# Nanobody mutations against a DUF1735 domain-containing protein

The target is a DUF1735 domain-containing protein from Flavobacteriaceae.

Target sequence: MKKLLLLLLSATLIACDSDDDNTPNRSSENIEVSIDGGTPQPYKMNIEARFIPLPPTSGFMGYFVIDSSNGTDAFHLELPRTIQSDYTAPYTVTITNPVLINSVLTIEGVDIDYANTTNTVTLQLQQYGNVGQQVVLDVNGTYFDSSNAQHSIAIAIDVERDPFTNP

Starting nanobody, numbered sequentially along the chain: QVQLQESGGGLVQAGGSLRLSCAASGTTFRILVMGWYRQAPGKERELVAGILVVVITKYADSVKSRFTISRDNAKNTVYLQMNSLKPEDTAVYYCAAIVLFRGYIEYWGQGTQVTVSS

The two are predicted to dock like this:
């Protein structure tokens, strides 16, 4: 009631309604999982998407890490960066190790037999923005469920890159 | 609390081989990197080999082609196969793990001695 009255009282400015029409960049973010070409299922709640630099003595630059949920089921993805030029889009990683898939990509609420040695995913970084800009990442692959039935998976990621400070 | 336990060190003659193992336990967090470092007397600790969870590897130039790092992610264990050992490979070898925790936390093993006699 009070918010509606405020909009009515500033009708000229609310005809522009530009302050409320400037939806946060977070509302444009999406993570969608499609199984066998089916209806995309969103995992876009509480998205955190940031590059985690590793110590220089590790020999590696770091990882881009995405965490989110659909409210009850978690989504987790890691994209490694070995050298500075690795994130020159398009940047592609193909993973066929089942324990590595569970470590790098975890999707609760999808029946994936992570122990199956023939599961395969390919991560393709299409765009790597600065902090506050978009990161676009596509994941495609095949997996087996707990009944040993084969499936295809496609994950479309378009998210805003968050700042990071190691605590 | 992550705990790293190294094993497989010892005395070996030049030209010989050893295999080091490091088992990680006590974590529910994701382990991003495991690696082997070494420190000879009077020298700084140096990276020998590292391995990402996606099995991308890095090696120090001095050990390239002689040493092989591998990882068993089901057991949270990293291995260092050391072939064609030289006296200059003599050092304490440390296992390290970098664990994802909002950022990262770095954990170290106690070290295992490798001695290569001429």
């Amino acid at each position: 009631m009070k918010k509606l009255l405020l909009l009515l009282l500033s009708a000229t400015l609310i005809a522009c309604d530009s302050d409320d029409d400037n939806t946060p960049n977070r509302s444009s973010e999406n993570i969608e999982v499609s199984i066998d070409g089916g209806t995309p299922q969103p995992y876009k709640m509480n998205i955190e998407a940031r590059f985690i630099p590793l110590p220089p003595t590790s020999g590696f630059m770091g990882y881009f890490v995405i965490d989110s949920s659909n409210g009850t089921d978690a989504f987790h993805l890691e994209l490694p960066r070995t050298i500075q030029s690795d994130y020159t889009a398009p940047y592609t990683v193909t993973i066929t190790n089942p324990v590595l898939i569970n470590s790098v990509l975890t999707i609760e609420g999808v029946d994936i037999d992570y122990a199956n040695t023939t599961n395969t995913v390919t991560l393709q970084l299409q765009q790597y923005g600065n902090v506050g800009q978009q990161v676009v990442l596509d994941v495609n692959g095949t997996y087996f469920d707990s009944s040993n039935a084969q499936h295809s998976i496609a994950i479309a990621i378009d998210v805003e890159r968050d700042p990071f400070t190691n605590p | 609390q992550v705990q790293l336990q190294e094993s497989g060190g010892g005395l070996v003659q030049a030209g010989g081989s050893l295999r080091l193992s490091c088992a990680a336990s006590g974590t529910t967090f994701r382990i991003l990197v495991m690696g082997w470092y070494r420190q000879a007397p009077g020298k700084e600790r140096e990276l020998v080999a590292g391995i990402l969870v996606v099995v991308i590897t890095k090696y120090a130039d001095s050990v390239k082609s002689r040493f092989t790092i591998s990882r068993d992610n089901a057991k949270n264990t990293v291995y260092l196969q050391m072939n064609s050992l030289k006296p200059e490979d003599t050092a304490v070898y440390y296992c390290a793990a970098i664990v994802l925790f909002r950022g990262y936390i770095e954990y170290w093993g106690q070290g295992t001695q490798v001695t290569v006699s001429s």

Every structure here, and every gain, loss or lack of change in binding, is a computational estimate rather than a measurement.

## Round 1: Val33Lys/Ile98Leu

Val33Lys in CDR1, paired with Ile98Leu in CDR3, was predicted to bind far worse than the template (the running best, here the starting nanobody). Val33 had rested against target Phe60, and Ile98 against target Leu54 and Pro55. The variant could not be placed reliably on the target. A charged lysine may suit this nonpolar patch poorly, but neither mutation was tested alone.

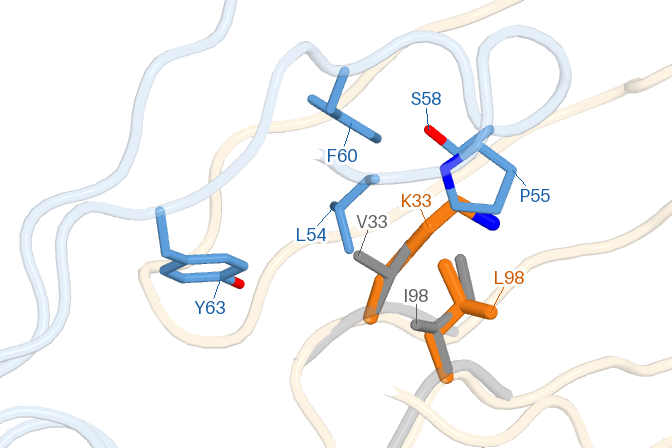
Val33Lys/Ile98Leu near target Leu54, Pro55 and Phe60, with old side chains in gray, new ones in orange and target residues in blue. Only one of the repeated predictions is pictured each time, with dashes for its possible hydrogen bonds; the description keeps to bonds found in a majority of the models.

## Round 2: Leu52Tyr

With Leu52Tyr in CDR2, the nanobody was predicted to bind much worse. The leucine had nestled against two target aromatics, Phe60 and Tyr63, whereas the tyrosine variant found no dependable binding position. This suggests that the site accommodates a flexible aliphatic side chain more easily than a larger, rigid ring.

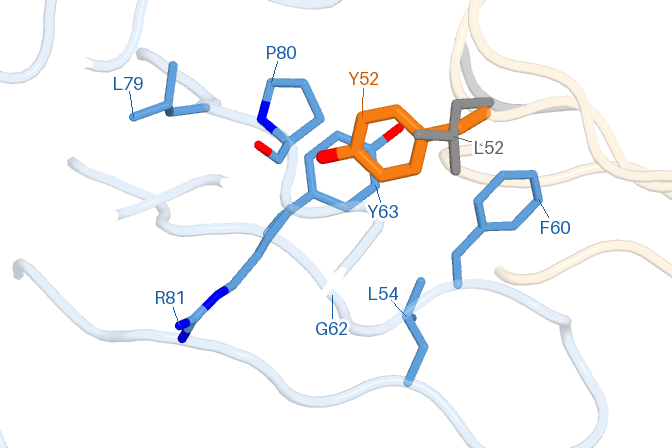
Leu52Tyr near target Phe60, Tyr63 and Pro80, with the variant superimposed on the template's pose.

## Round 3: Arg30Lys

Arg30Lys in CDR1 was predicted to bind worse. Arginine had hydrogen-bonded to target His76 and Thr106 and to the backbone of Asn102 and Ser103. Lysine kept only the Ser103 bond and added a salt bridge to target Glu78. Elsewhere, some contacts formed, but binder Leu32 lost its backbone hydrogen bond to target Tyr63. The salt bridge apparently did not repay these losses in this template.

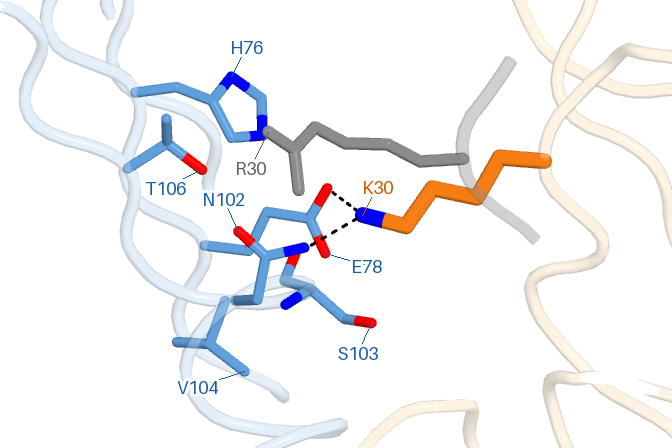
Arg30Lys among target His76, Glu78, Asn102, Ser103 and Thr106.

## Round 4: Ile51Leu/Arg102Gly

Predicted binding was far worse for Ile51Leu in CDR2 combined with Arg102Gly in CDR3. Either residue at binder position 51 only grazed target Phe60. Arg102 had made a backbone hydrogen bond to target Arg50, while glycine merely brushed target Pro167. Binder Leu32 and Leu52 also loosened their hold on target Tyr63. Glycine may have made the loop too flexible, although its effect cannot be separated from its partner's.

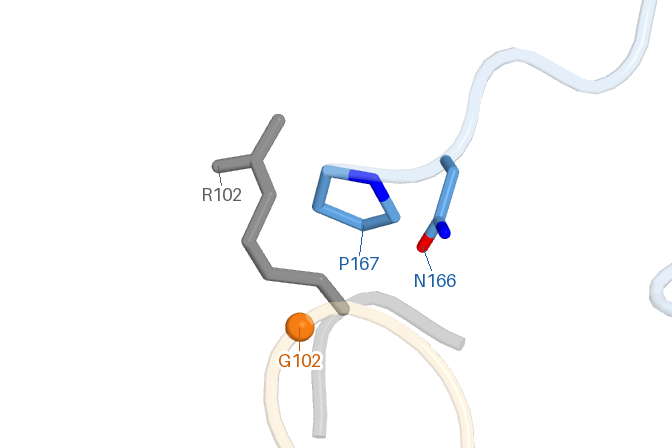
Arg102Gly near target Asn166 and Pro167, with the old binder superimposed on the new pose.

## Round 5: Val53Asp

The CDR2 mutation Val53Asp gave a nanobody predicted to bind worse. Valine had lain against target Tyr63, but aspartate made only glancing contact with target Leu100 and Ser103. The nanobody shifted, gaining a salt bridge from its Arg102 to target Glu48 but losing the backbone bond from its Leu32 to Tyr63. A carboxylate is probably a poor substitute for nonpolar packing here, particularly near the target's acidic Glu78.

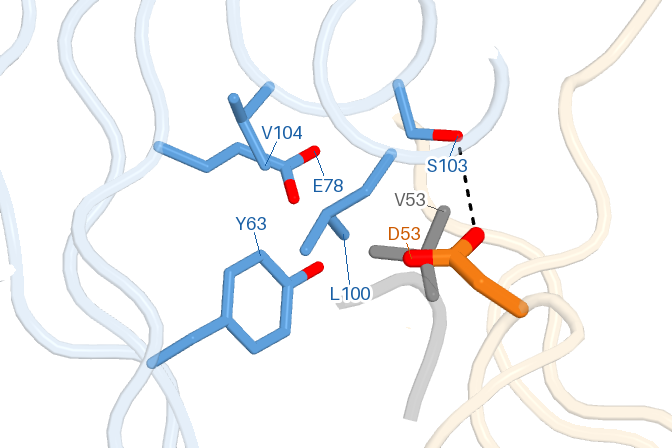
Val53Asp near target Tyr63, Glu78, Leu100 and Ser103.

## Round 6: Leu32His/Arg102Lys

Leu32His in CDR1, together with Arg102Lys in CDR3, was predicted to bind better and became the template. Histidine preserved leucine's packing and backbone hydrogen bond with target Tyr63, and added a hydrogen bond to target Glu78. Lys102 gave up the backbone bond to target Arg50 and sat loosely near Glu48, while binder Leu100 gained contact with Tyr63. A ring that both packs and donates a hydrogen bond plausibly suits an aromatic next to an acid, though the credit belongs to the pair.

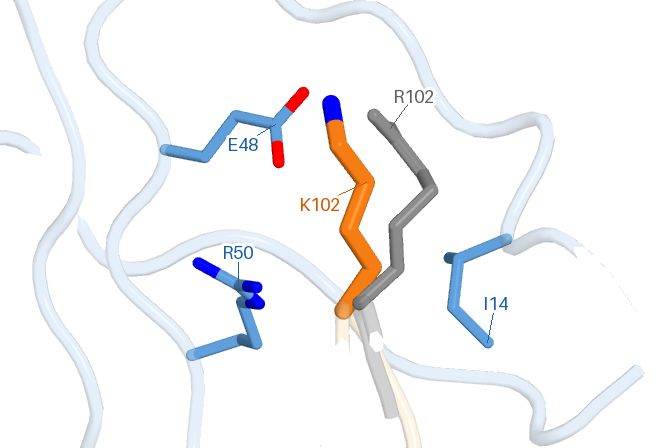
Arg102Lys near target Glu48 and Arg50, with the old binder superimposed on the new pose.

## Round 7: Ile56Arg/Leu100Arg

Ile56Arg in CDR2 and Leu100Arg in CDR3 produced a variant predicted to bind far worse. Ile56 had touched target Thr82 and Leu100, and the binder's own Leu100 had touched target Tyr63. In a shifted pose, Arg56 formed a salt bridge with target Asp86 and a hydrogen bond with Tyr91, while Arg100 reached target Val65 and paired with Glu78. The new salt bridges may not have compensated for the displaced nonpolar packing.

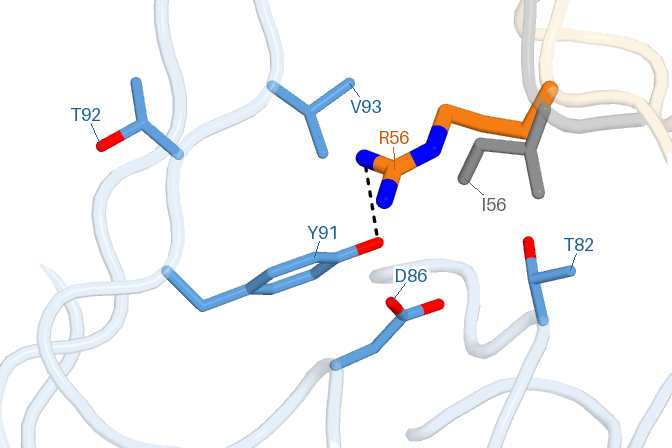
Ile56Arg near target Thr82, Asp86 and Tyr91, with the old binder superimposed on the new pose.

## Round 8: Val33Pro/Val53Asp/Gly103Val

Val33Pro/Val53Asp/Gly103Val, one mutation in each CDR, was also predicted to bind much worse. Proline kept valine's contact with target Leu54 but exchanged Phe60 for Tyr63. Asp53 had no lasting partner, where valine had met target Asn102, and Val103 reached target Pro167 from a previously peripheral position. The pose moved, and binder His32 lost its backbone bond to Tyr63. Val53Asp had already been unfavorable alone, and the other two mutations may have restricted the loop backbones.

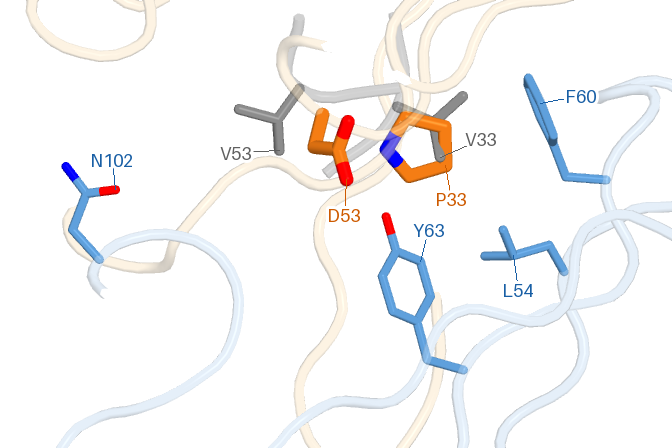
Val33Pro and Val53Asp near target Leu54, Phe60, Tyr63 and Asn102.

## Round 9: Ile98Arg/Leu100Phe/Glu106Asp

For the CDR3 combination Ile98Arg/Leu100Phe/Glu106Asp, the prediction was far worse binding. In the template, Ile98 had covered target Leu54 and Pro55, Leu100 had met target Tyr63, and Glu106 had leaned on Pro55. No trustworthy complex emerged for the variant. Charge at position 98 or bulk at position 100 could have disturbed this nonpolar surface, but the cause remained unresolved.

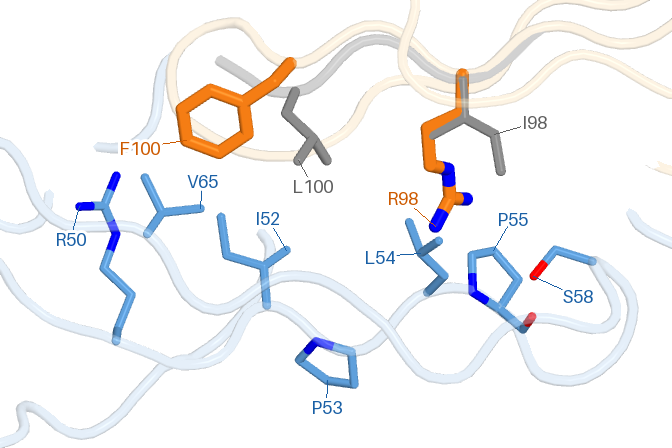
Leu100Phe and Ile98Arg near target Ile52, Leu54 and Pro55, with the variant superimposed on the template's pose.

## Round 10: Leu52Tyr/Lys58Leu/Lys102Leu

Leu52Tyr/Lys58Leu/Lys102Leu, spanning CDR2 and CDR3, was predicted to bind far worse. Where Leu52 had contacted target Phe60, tyrosine also reached Leu54, Tyr63 and Pro80 and hydrogen-bonded to Glu78. Leu58 retained lysine's contacts with target Gly59 and Phe60 and added Thr82, while Leu102 lost even lysine's light contacts. The nanobody shifted and the backbone bond from its His32 to Tyr63 disappeared. Consistent with round 2, the ring may have fitted only by displacing the binder.

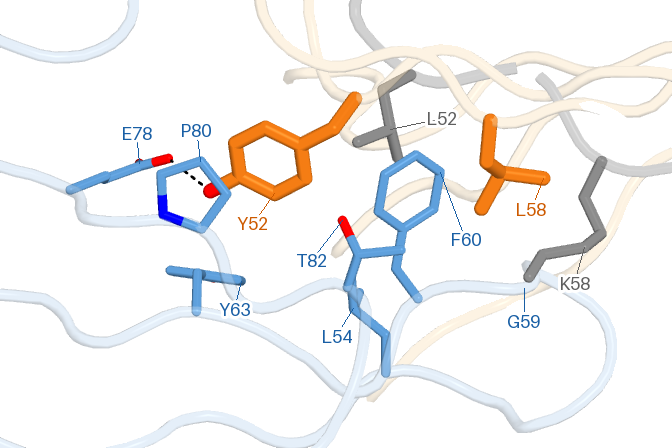
Leu52Tyr and Lys58Leu near target Gly59, Phe60, Tyr63, Glu78 and Pro80.

## Round 11: Gly50Leu/Leu52Trp

Much worse binding was predicted for Gly50Leu/Leu52Trp in CDR2. Gly50 had lain at the edge of target Phe60, with Leu52 directly against it. With both enlarged, the nanobody had no credible placement. Crowding around Phe60 is a reasonable inference, though there were no new contacts to confirm it.

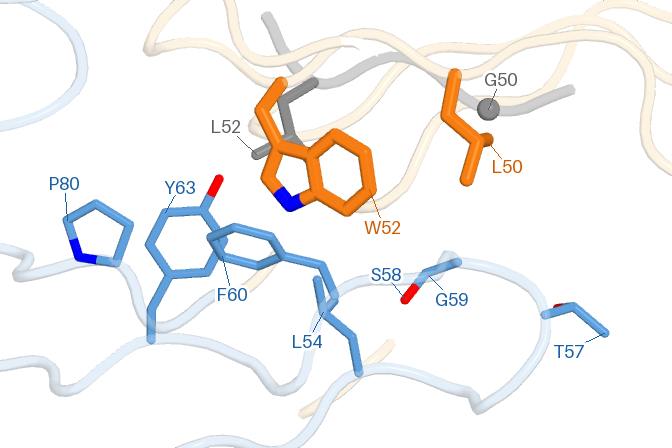
Leu52Trp and Gly50Leu around target Phe60, Tyr63 and Pro80.

## Round 12: Val55Gly/Leu100Val/Glu106Gln

Val55Gly in CDR2, with Leu100Val and Glu106Gln in CDR3, was predicted to bind better, and all three were carried forward. Glycine gave up valine's contact with target Leu100. Binder residue 100 switched from target Tyr63 to Ile52, and Gln106 touched target Pro55 more lightly than glutamate had. Binder Leu52 gained contact with target Pro80. Removing a negative charge may help against this acidic target, but the contacts do not clearly explain the gain or single out a mutation.

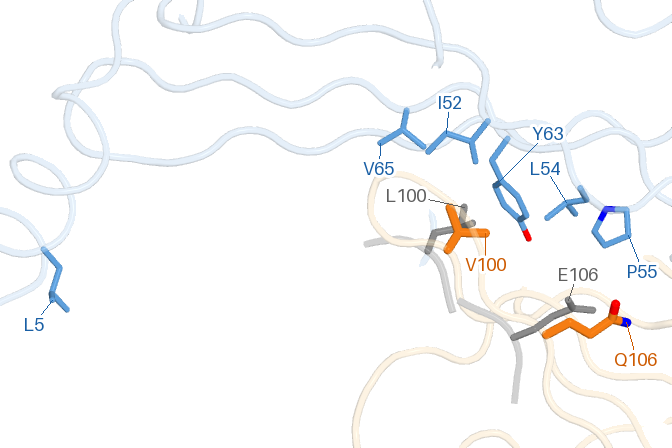
Leu100Val and Glu106Gln near target Ile52, Pro55 and Tyr63.

## Round 13: Arg30Lys

Arg30Lys in CDR1, made on the current template, was predicted to bind better and was kept. By now, Arg30 already formed a salt bridge with target Glu78, bonded to the backbone of Asn102 and lay against Ser103. Lysine preserved all of this and added a hydrogen bond to the Ser103 backbone. In round 3 the same mutation had cost several interactions, so its value apparently depended on how the rest of the nanobody was seated.

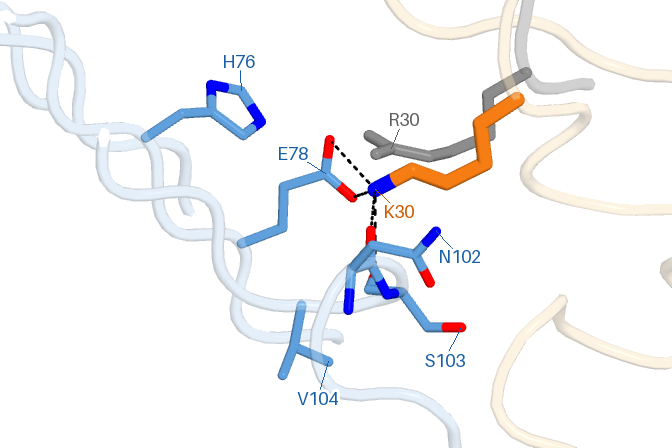
Arg30Lys beside target Glu78, Asn102 and Ser103.

## Round 14: His32Val/Val100Ala/Tyr104Ile

His32Val in CDR1, joined by Val100Ala and Tyr104Ile in CDR3, was predicted to bind far worse. Val32 still touched target Tyr63 but lacked histidine's hydrogen bonds to Tyr63 and Glu78. Ala100 let go of target Ile52, whereas Ile104 picked it up and kept tyrosine's contacts with Leu54 and Pro55. Binder Lys30 lost its bond to target Asn102, and binder Lys102 lost a salt bridge that the template made with target Glu48. These polar losses probably contributed.

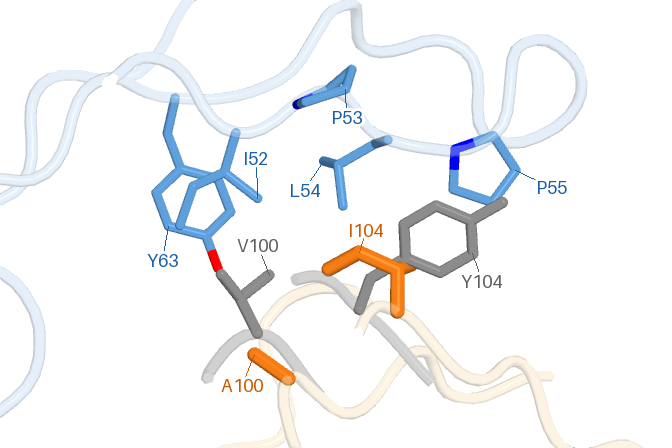
Tyr104Ile and Val100Ala near target Ile52, Leu54, Pro55 and Tyr63.

## Round 15: Leu52Trp

On its own, Leu52Trp in CDR2 was predicted to bind much worse. Tryptophan kept leucine's contacts with target Phe60 and Pro80 and extended to Tyr63, Arg81 and Thr82, but binder Lys30 lost its bond to the backbone of target Asn102. As with tyrosine, touching more of the target did not help, which suggests that the ring was too bulky for a comfortable fit.

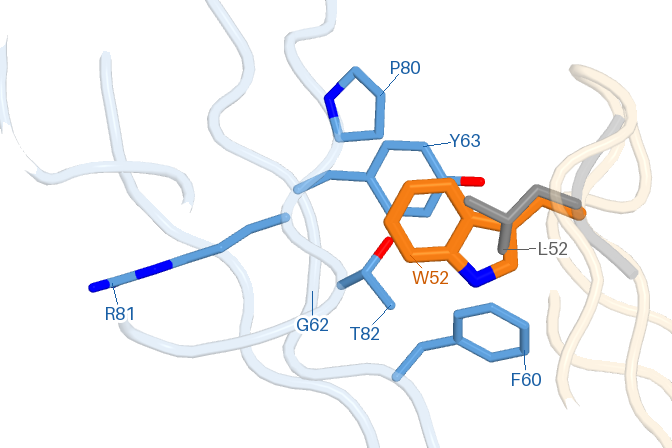
Leu52Trp among target Phe60, Tyr63, Pro80, Arg81 and Thr82.

## Round 16: Gly50Val/Val100Gly/Lys102Arg

Gly50Val in CDR2, with Val100Gly and Lys102Arg in CDR3, gave far worse predicted binding. Val50 pressed on target Phe60, which glycine had only skimmed. Gly100 lost valine's contact with target Ile52, and Arg102 lay against target Pro167 instead of pairing with Glu48. In the shifted pose, binder Tyr37 and Leu52 lost their packing against target Thr57 and Pro80, respectively. Added bulk at position 50 and a loosened CDR3 could both have contributed.

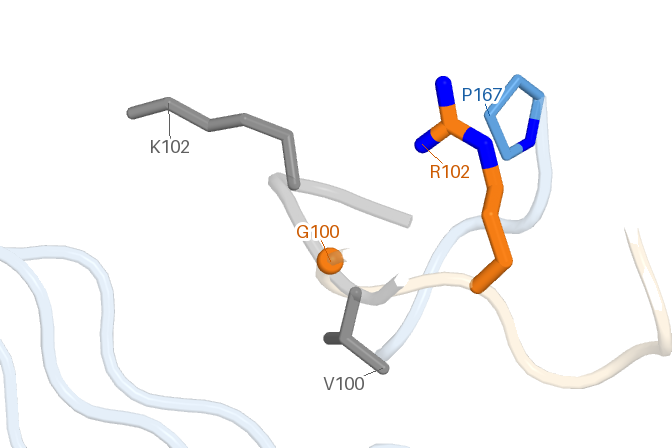
Lys102Arg and Val100Gly with target Pro167, the old binder superimposed on the new pose.

## What the target wants from a binder

The best design came from round 13 and carried Arg30Lys/Leu32His/Val55Gly/Leu100Val/Arg102Lys/Glu106Gln. It was predicted to bind far better than the starting nanobody, with a confidently modelled interface.

Final sequence: QVQLQESGGGLVQAGGSLRLSCAASGTTFKIHVMGWYRQAPGKERELVAGILVVGITKYADSVKSRFTISRDNAKNTVYLQMNSLKPEDTAVYYCAAIVVFKGYIQYWGQGTQVTVSS

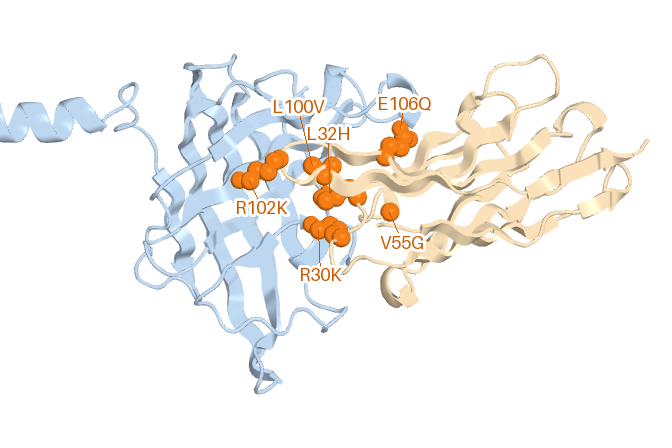
The final complex, with the target in pale blue, the binder in pale orange and side chains that differ from the start as orange spheres.

The predictions favored hydrogen-bond donors facing the target's acids. Binder Lys30 and His32 shared target Glu78, with Lys30 also gripping the Asn102 and Ser103 backbone, and His32 packing and bonding with Tyr63. Lysine at position 30 won only in the later template. Binder Lys102 paired with target Glu48.

Elsewhere, they favored mostly nonpolar packing. Binder Val33, Leu52 and Lys58 surrounded target Phe60, with Leu52 also reaching Pro80. Binder Ile98 and Tyr104 covered target Pro55, Val100 met target Ile52, and Val53 met target Ser103. From the framework, Tyr37 and Leu47 held target Thr57 and Ser58.

The clearest things to avoid, according to single mutations, were tyrosine or tryptophan at binder position 52 and aspartate at position 53. Enlarging Gly50, putting charge at positions 33, 56, 98 or 100, and shrinking residue 100 below valine were also disfavored, but only in combinations. Extra contacts were not predicted to help when they came with a shifted pose or a broken backbone bond to target Tyr63.